The target was a DUF2019 domain-containing protein from Aurantimonadaceae, possibly represented here by a single domain.

Target sequence: MSSLSLKHLDSATVEELLEDYIRVSLRQHDFSLDGDFHAFNATVPRQIALEAELKRRDGDQRRALLRLFDHPKMQVQLNAARATRSAAPEASRRKLQEIAESRYYPMAADAGMSLHAWDQGIWKPD

Starting sequence of the 84-residue minibinder: MDEILELLLEYLIEELRESKGQDREKVIKELGNGVRRFAYNSGIPNADELGEAVERMLEAIRKGEEYETDEEIMDILYDFLYKR

Structure prediction before any mutation:
């Protein structure tokens, strides 16, 4: 991953941020299939940096991630649903529940644990 | 708080039970991977150890062995809540 792209996030358009978010999520999908959890974990800081930049934008542009709920790859849907818990709590919860109930693992387990952490106050809105 | 952590583990146990009719060894691995991914996104230290411990617990349950909540799993989740 290029540290240069993290350096320039503040100049990217929302659309460019979403395109990069999809690319990170697709790499996470591939690393998860390969069982390469070190590589998966290494992608998480970029995912979080993209979410933080969207949050910083006027009106909290994490809401733009709602457009990804219809993406064909579930890893993209999951990341977007988790990232929108504060900005769009009703839509986020509905999507996380849908993923968890699909029983398509490992994304379903990830979504289900996220919902339980939310319900039990382990994760708190920001 | 221990009660909250037990609820998270009970969720995983129920997911294994609901997978009847699937390759349950594969499901256990996928549930462990779900835990690892959740942990990475939540900043939990020792995410791989947590996933492995969950897989061991679910395997014991799949084999019909008696099982109490594993203190190792609870210790890892406790560290998550208190960031130790």
């Amino acid at each position: 991953m290029s540290s240069l792209s993290l350096k320039h996030l503040d100049s990217a358009t929302v659309e460019e941020l979403l395109e990069d978010y999809i690319r990170v999520s697709l790499r996470q999908h591939d690393f998860s299939l390969d069982g390469d959890f070190h590589a998966f974990n290494a992608t998480v800081p970029r995912q979080i940096a993209l979410e933080a930049e969207l949050k910083r934008r006027d009106g909290d542009q994490r809401r733009a991630l709602l457009r990804l709920f219809d993406h064909p790859k579930m890893q993209v849907q999951l990341n977007a649903a988790r990232a929108t818990r504060s900005a769009a709590p009703e839509a986020s919860r509905r999507k996380l529940q849908e993923i968890a109930e699909s029983r398509y693992y490992p994304m379903a387990a990830d979504a289900g644990m996220s919902l339980h952490a939310w319900d039990q106050g382990i994760w708190k809105p920001d | 708080m221990d009660e909250i952590l037990e609820l998270l583990l009970e969720y995983l146990i129920e997911e294994l039970r609901e997978s009847k009719g699937q390759d349950r060894e594969k499901v256990i691995k996928e549930l462990g991977n779900g835990v690892r991914r959740f942990a990475y996104n939540s900043g939990i230290p020792n995410a791989d150890e947590l996933g492995e411990a969950v897989e061991r617990m679910l395997e014991a349950i799949r084999k019909g062995e008696e099982y109490e909540t594993d203190e190792e799993i609870m210790d890892i989740l406790y560290d998550f809540l208190y960031k130790r």

The site was mostly helical. Binder helix 1 lay along the target's Met113, His116 and Ile122 and reached its loop residues Arg103 and Tyr105. Helix 2 met the target's Phe37, Phe40 and Met113, along with a polar patch that included Ser32, Gln75, Arg82 and Asp110.

All structures and outcomes came from computed predictions of the interface, and none was confirmed by experiment. Each variant was compared with the template, the best design up to that point. Below, residues belong to the binder unless assigned to the target.

## Variant 1

Tyr11Pro, Glu30Met and Leu81Met gave a large predicted loss, and the binder could not be placed reliably. Tyr11 had rested against target Gly112, Met113 and His116 and hydrogen-bonded to the backbone of target Ala108. Proline removes that ring and may have disrupted helix 1, though its effect was not isolated.

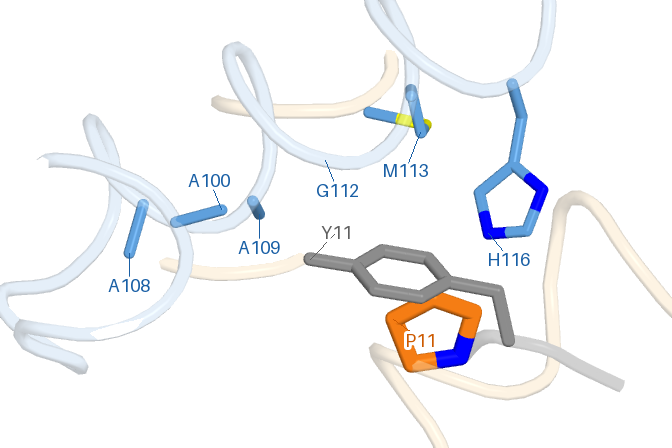
Tyr11Pro beside target Gly112, Met113 and His116, with the old side chain gray, the new one orange and target residues blue. Dashes in these pictures mark polar contacts in a single prediction; some don't hold up in repeat predictions, and the text doesn't count them.

## Variant 2

With Leu8Ala, Arg36Lys and Arg37Gln, the design ranked far better and became the template. Gln37 kept arginine's hydrogen bonds to target Ser32 and Gln75 and exchanged the salt bridge to target Asp110 for a hydrogen bond. Ala8 met target Met113, whereas leucine had met His116, and Lys36 only grazed target Phe37. Leu7 gained contact with target Ala117 and Ile122, and Phe38 with target Asp110, suggesting that smaller side chains let both helices settle more snugly.

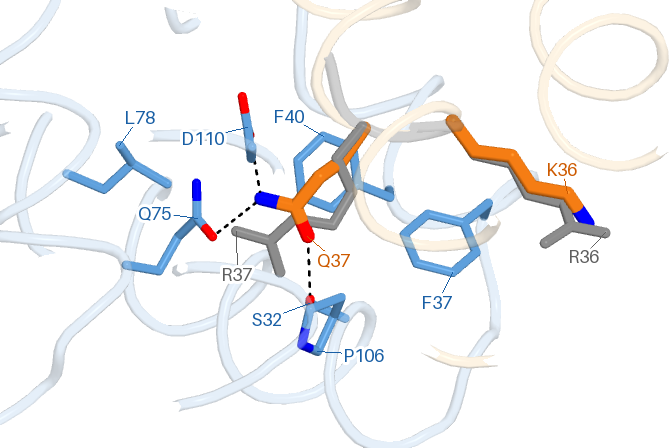
Arg37Gln and Arg36Lys with target Ser32, Phe37, Gln75 and Asp110.

## Variant 3

The pair Gln37Ala and Phe38Leu was far inferior by the score, with no dependable model of the complex. Alanine could not supply the hydrogen bonds of Gln37, and leucine lacked the ring that had covered target Met113, Ser114 and Ala117. Either loss could have been responsible.

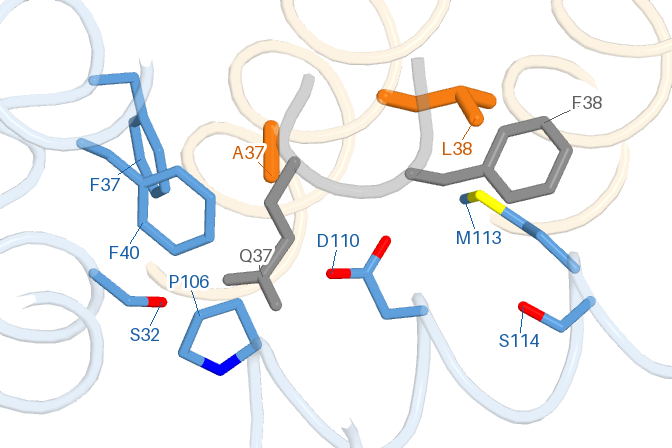
Gln37Ala and Phe38Leu near target Ser32, Asp110 and Met113.

## Variant 4

Ile4Phe, Leu7Ile and Lys36Gly ranked far worse. Phe4 still touched target Ile122, while Ile7 traded target Gln120 for Met113. Ala8 lost target Met113, Tyr11 lost target His116, and Asn41 lost its hydrogen bond to target Arg82. Helix 1 may have shifted, and glycine may have loosened helix 2.

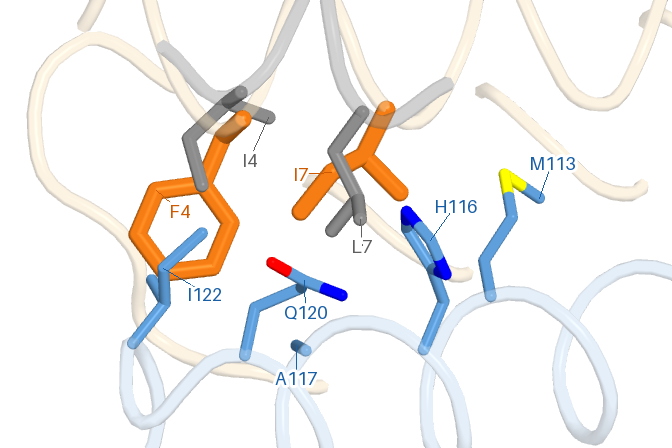
Leu7Ile and Ile4Phe against target Met113, His116, Gln120 and Ile122.

## Variant 5

Ala8Leu, Gln37Arg and Arg56Lys brought a large predicted loss. Arg37 recovered its salt bridge to target Asp110, but Leu7 lost target Ala117 and Phe38 lost target Asp110. Position 56 made no lasting contact and Lys36 remained, so the earlier gain probably came from Ala8, Gln37 or both. Restoring a charge pair did not ensure a better interface.

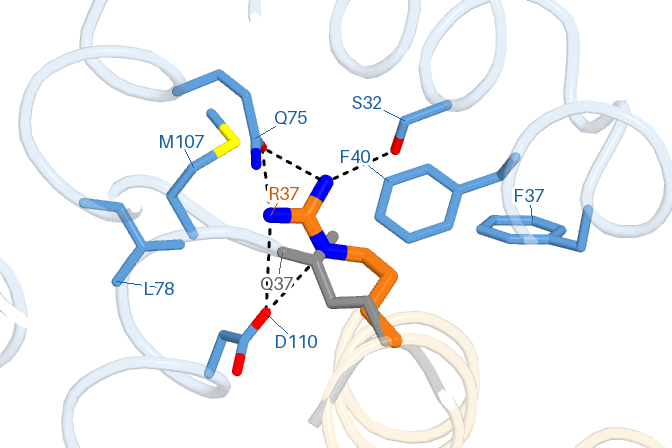
Gln37Arg among target Ser32, Gln75, Met107 and Asp110.

## Variant 6

Ser19Val with Ser42Glu was superior by the score, and both replacements were carried forward. Neither serine had engaged the target consistently. Glu42 now formed a salt bridge with target Arg85, while Val19 brushed target Arg103 and Tyr105. The new charge pair seemed the likelier cause, although it was not tested alone.

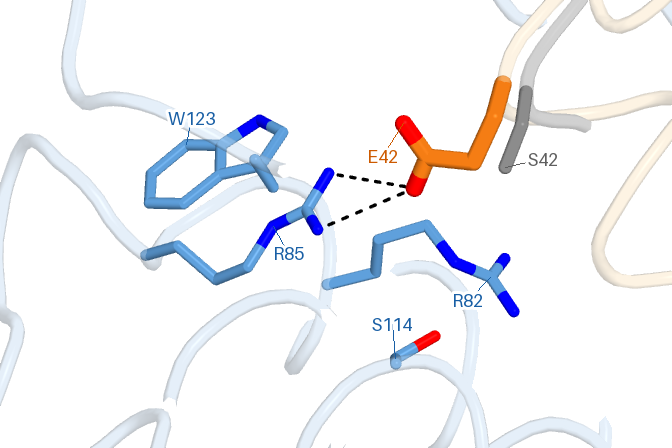
Ser42Glu near target Arg82 and Arg85.

## Variant 7

The replacements Ala8Trp, Val19Trp and Val35Trp ranked far worse. Trp8 and Trp35 both leaned on target Met113, and Trp19 scarcely reached target Arg103. Leu7 gained a backbone hydrogen bond to target His116 but lost target Ala117, as it had alongside Leu8. Bulk around the methionine may have propped helix 1 away.

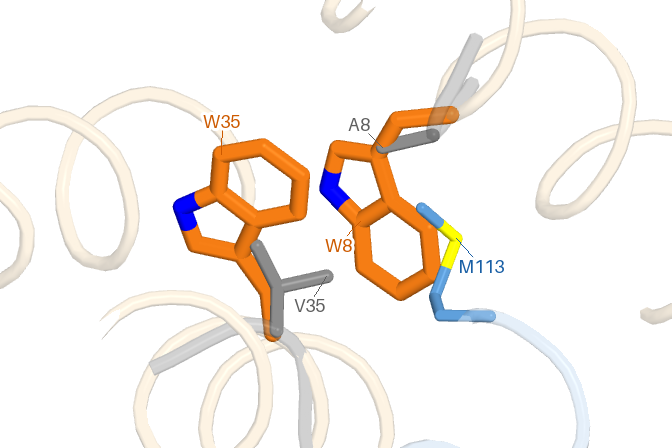
Ala8Trp and Val35Trp around target Met113.

## Variant 8

Glu15Asn and Phe38Ile produced a large predicted loss and left the binder's placement uncertain. Glu15 had hydrogen-bonded to target Tyr105, which the shorter asparagine might not reach. Branched isoleucine was probably a poor substitute for the flat ring lying across target Met113 and Ser114.

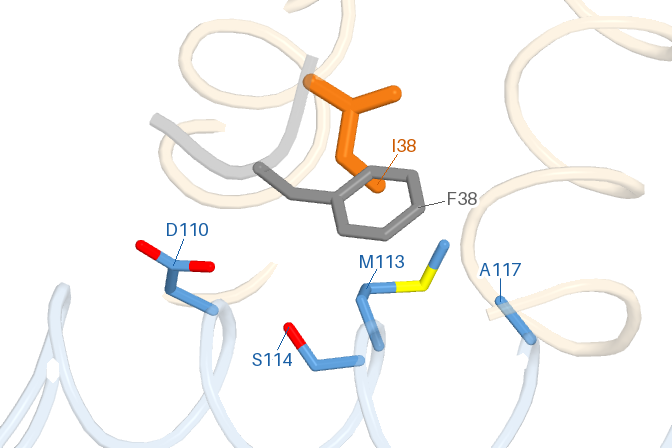
Phe38Ile laid onto the template's pose, with target Asp110, Met113, Ser114 and Ala117.

## Variant 9

Combining Tyr11Arg, Val35Ile and Gln37Val made the design far inferior by the score. No trustworthy arrangement emerged, so only the old contacts offered clues. Arginine put a charge where Tyr11 had covered target Met113, and valine had no polar group for target Ser32, Gln75 and Asp110.

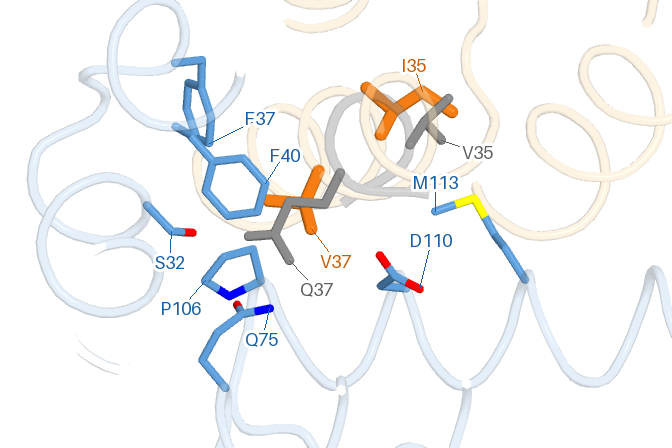
Gln37Val and Val35Ile with target Ser32, Gln75, Asp110 and Met113.

## Variant 10

Val27Thr, Leu31Met and Asn41His ranked about level with the template, which was kept. Positions 27 and 31 stayed against target Tyr105. His41 preserved hydrogen bonds to target Gln47 and Arg82 and added others to target Gln28 and Asp110. Salt bridges appeared elsewhere, but Leu7 lost target Gln120 and Ile122, perhaps offsetting the additions.

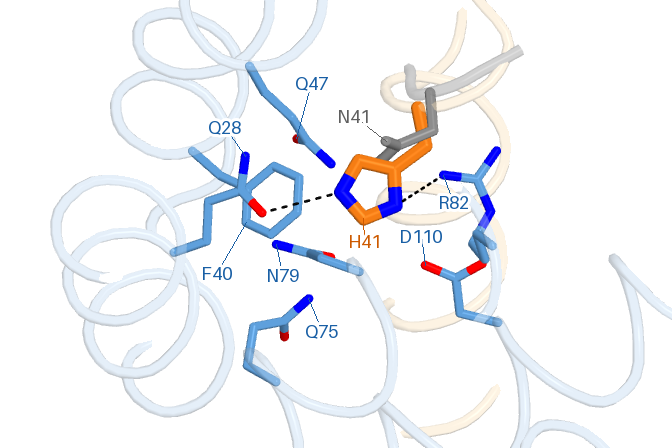
Asn41His among target Gln28, Gln47, Arg82 and Asp110.

## Variant 11

Phe38Tyr, Asn41Asp and Glu42Ser led to a large predicted loss, without a reliable complex. Serine removed the charge paired with target Arg85. Tyr38 added a hydroxyl to a packed position, and Asp41 brought negative charge near target Asp110, so each replacement had a plausible cost.

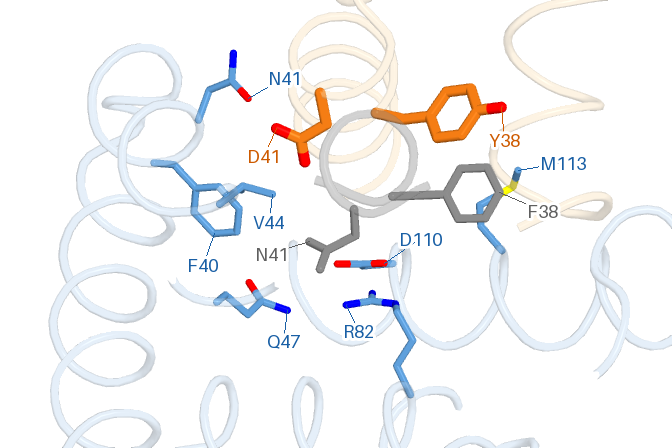
Asn41Asp and Phe38Tyr overlaid on the template's pose, near target Gln47, Arg82, Asp110 and Met113.

## Variant 12

With Tyr11His, Leu12Lys and Phe38His, the binder ranked far worse and had no well-defined position. All the original side chains had touched target Met113. Making them more polar probably spoiled the hydrophobic cover over that methionine.

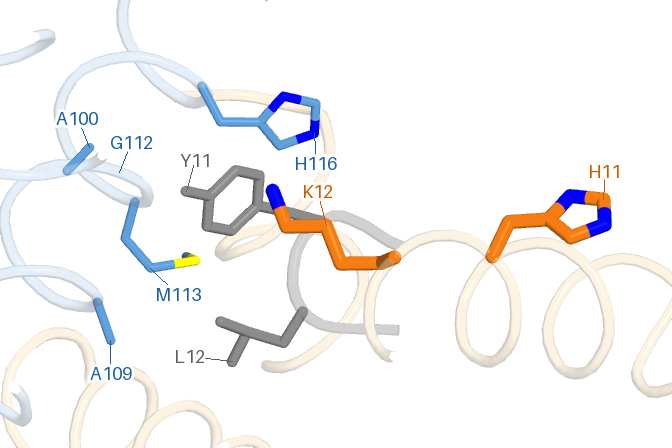
Tyr11His and Leu12Lys placed on the template's pose, beside target Met113 and His116.

## Variant 13

Glu15Val, Gln37Tyr and Asn41Thr were together far inferior by the score. Tyr37 lay against target Phe37 and Phe40 but made none of glutamine's hydrogen bonds. Val15 lost the bond to target Tyr105, and Thr41 lost the one to target Gln47. Added packing elsewhere apparently did not compensate.

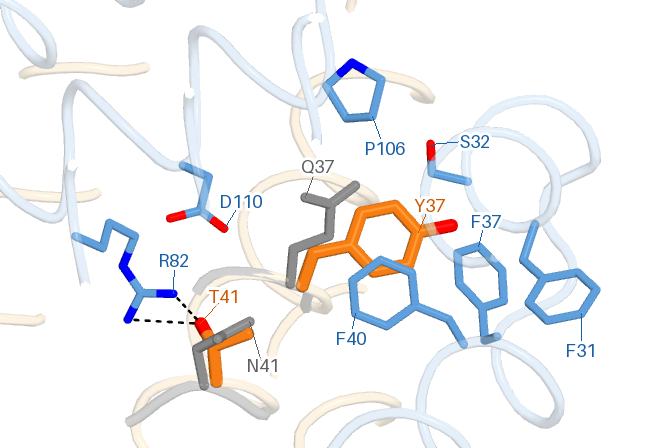
Gln37Tyr and Asn41Thr with target Ser32, Phe37, Phe40 and Arg82.

## Variant 14

Ile4Val, Glu18Lys and Asn33Asp left the ranking essentially unchanged and were not adopted. Val4 touched target Ile122, and Asp33 kept target Phe37 and Pro106. Lys18 stayed against target Arg103 without the former backbone hydrogen bond. These positions appeared fairly tolerant, even of a charge reversal at 18.

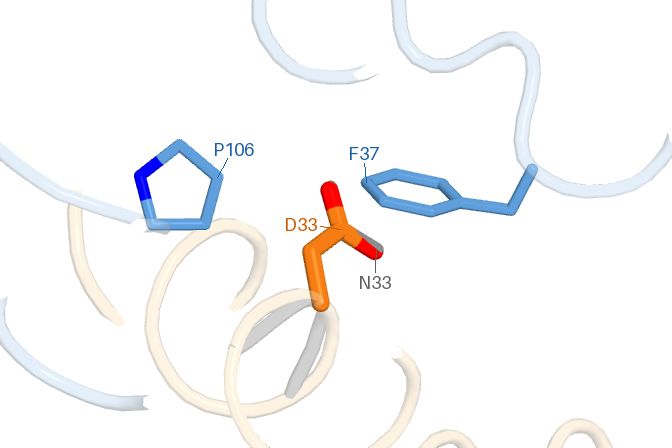
Asn33Asp beside target Phe37 and Pro106.

## Variant 15

For Glu15Gln, Glu18Tyr and Leu31Gln, the predicted loss was large. Positions 15 and 18 no longer held target Tyr105 and Arg103, and polar Gln31 only skimmed the tyrosine that leucine had packed against. Asn41 also lost its hydrogen bond to target Arg82. Release of the target loop was a likely contributor.

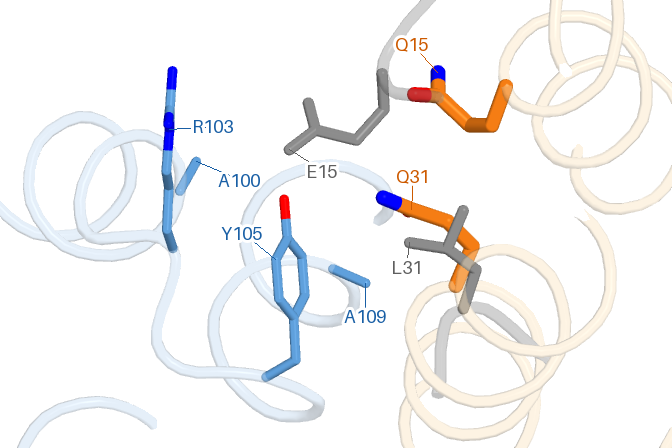
Leu31Gln and Glu15Gln near target Arg103, Tyr105 and Ala109.

## Variant 16

Tyr11Ile, Val27Arg and Tyr40Gly ranked far worse, and the complex could not be modelled with confidence. Tyr40 had covered target Phe37, Phe40 and Asn41 and hydrogen-bonded to the backbone of target Phe37. Removing an aromatic ring from each interface helix probably cost too much packing, while Arg27 may have disturbed the contact with target Tyr105.

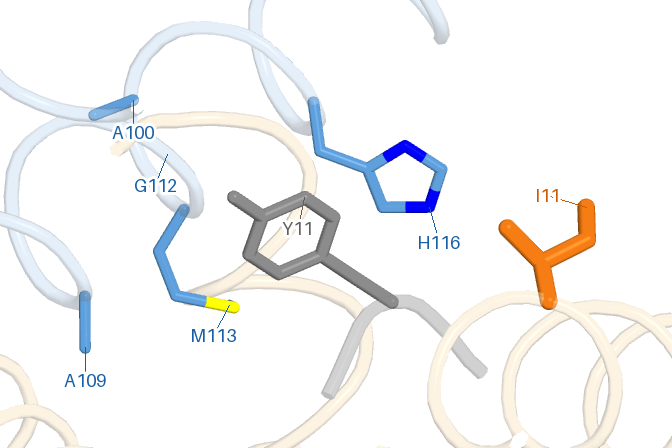
Tyr11Ile superimposed on the template's pose, with target Gly112, Met113 and His116.

## Variant 17

Gly21Pro, Leu31Met and Gly43Gln yielded a predicted gain and formed the new template. Gln43 reached target Ile48, where glycine had made no stable contact. Met31 stayed on target Tyr105, though Glu15 lost its hydrogen bond there. Since Leu31Met had also appeared in the level-ranking variant 10, the new Gln43 contact or backbone stiffening by the noncontacting Pro21 seemed likelier explanations.

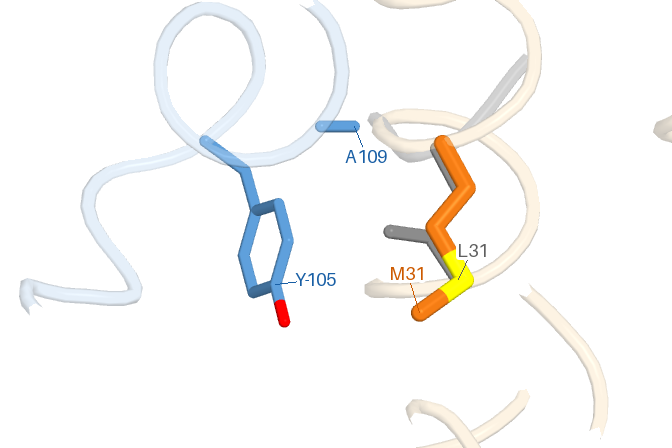
Leu31Met beside target Tyr105 and Ala109.

## Variant 18

The set Ala8Phe, Tyr40Val and Asn41Leu was far inferior by the score. Val40 lost target Phe37 and Phe40, and Leu41 offered only packing in place of hydrogen bonds to target Gln47 and Arg82. Phe8 still touched target Met113, but Leu7 again lost target Ala117, consistent with crowding at position 8.

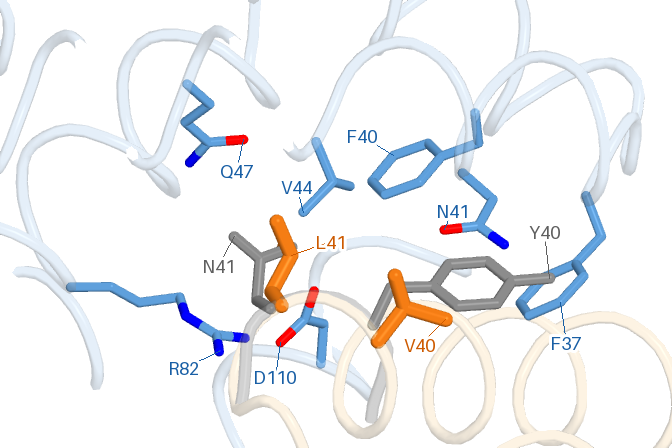
Asn41Leu and Tyr40Val among target Phe37, Phe40, Val44, Gln47 and Arg82.

## Variant 19

Glu3Pro and Ala39Ile ranked worse. Pro3 lost a marginal contact with target Ile122, and position 39 had no steady partner before or after. Elsewhere, Tyr40 and Asn41 lost hydrogen bonds to target Phe37 and Gln47, respectively. The replaced residues' own contacts did not explain the result, which may have been indirect.

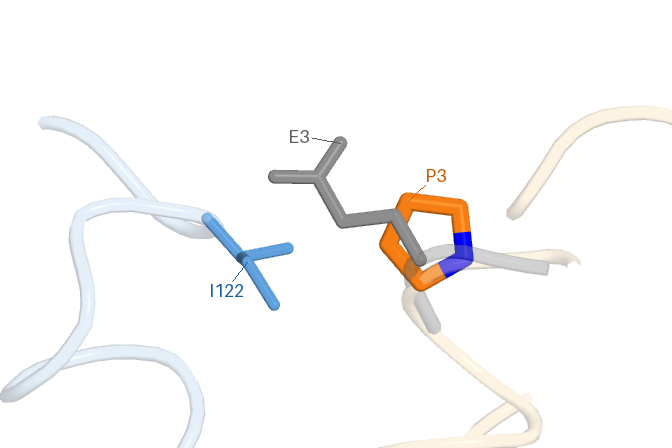
Glu3Pro near target Ile122.

## Resulting design

The best design was variant 17, which ranked far better than the start and had a confidently predicted interface. It carried Leu8Ala, Ser19Val, Gly21Pro, Leu31Met, Arg36Lys, Arg37Gln, Ser42Glu and Gly43Gln.

Final sequence: MDEILELALEYLIEELREVKPQDREKVIKEMGNGVKQFAYNEQIPNADELGEAVERMLEAIRKGEEYETDEEIMDILYDFLYKR

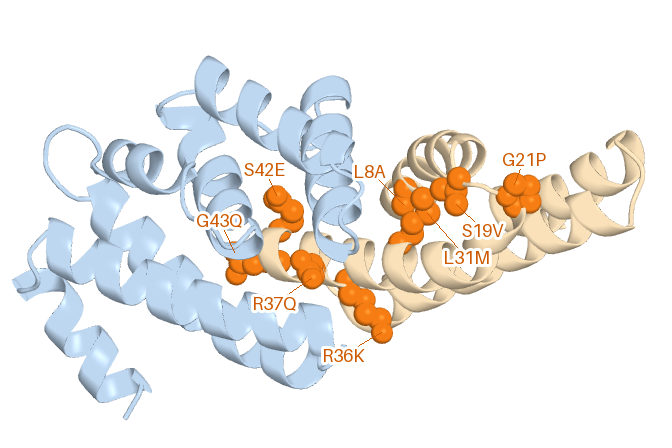
The final complex, with the target pale blue, the binder pale orange and side chains that differ from the start as orange spheres.

## What the predictions favored

Because replacements always came in groups, preferences at single positions remained inferences. The predictions favored hydrophobic cover over the target helix bearing Met113, supplied by Leu7, the aromatic Tyr11 and Phe38, and a small Ala8. On helix 2, they favored a neutral amide at 37 for target Ser32, Gln75 and Asp110, and tyrosine at 40 against target Phe37 and Phe40. Position 41 suited asparagine or histidine, which hydrogen-bonded to target Gln47 and Arg82.

Around this core, the favored design paired Glu42 with target Arg85 and Glu15 with target Arg103. It also set Gln43 against target Ile48 and kept a nonpolar residue at 31 on target Tyr105. The predictions argued against combinations that added bulk at 8, replaced the rings at 11, 38 or 40, or stripped the hydrogen bonds from 37 and 41.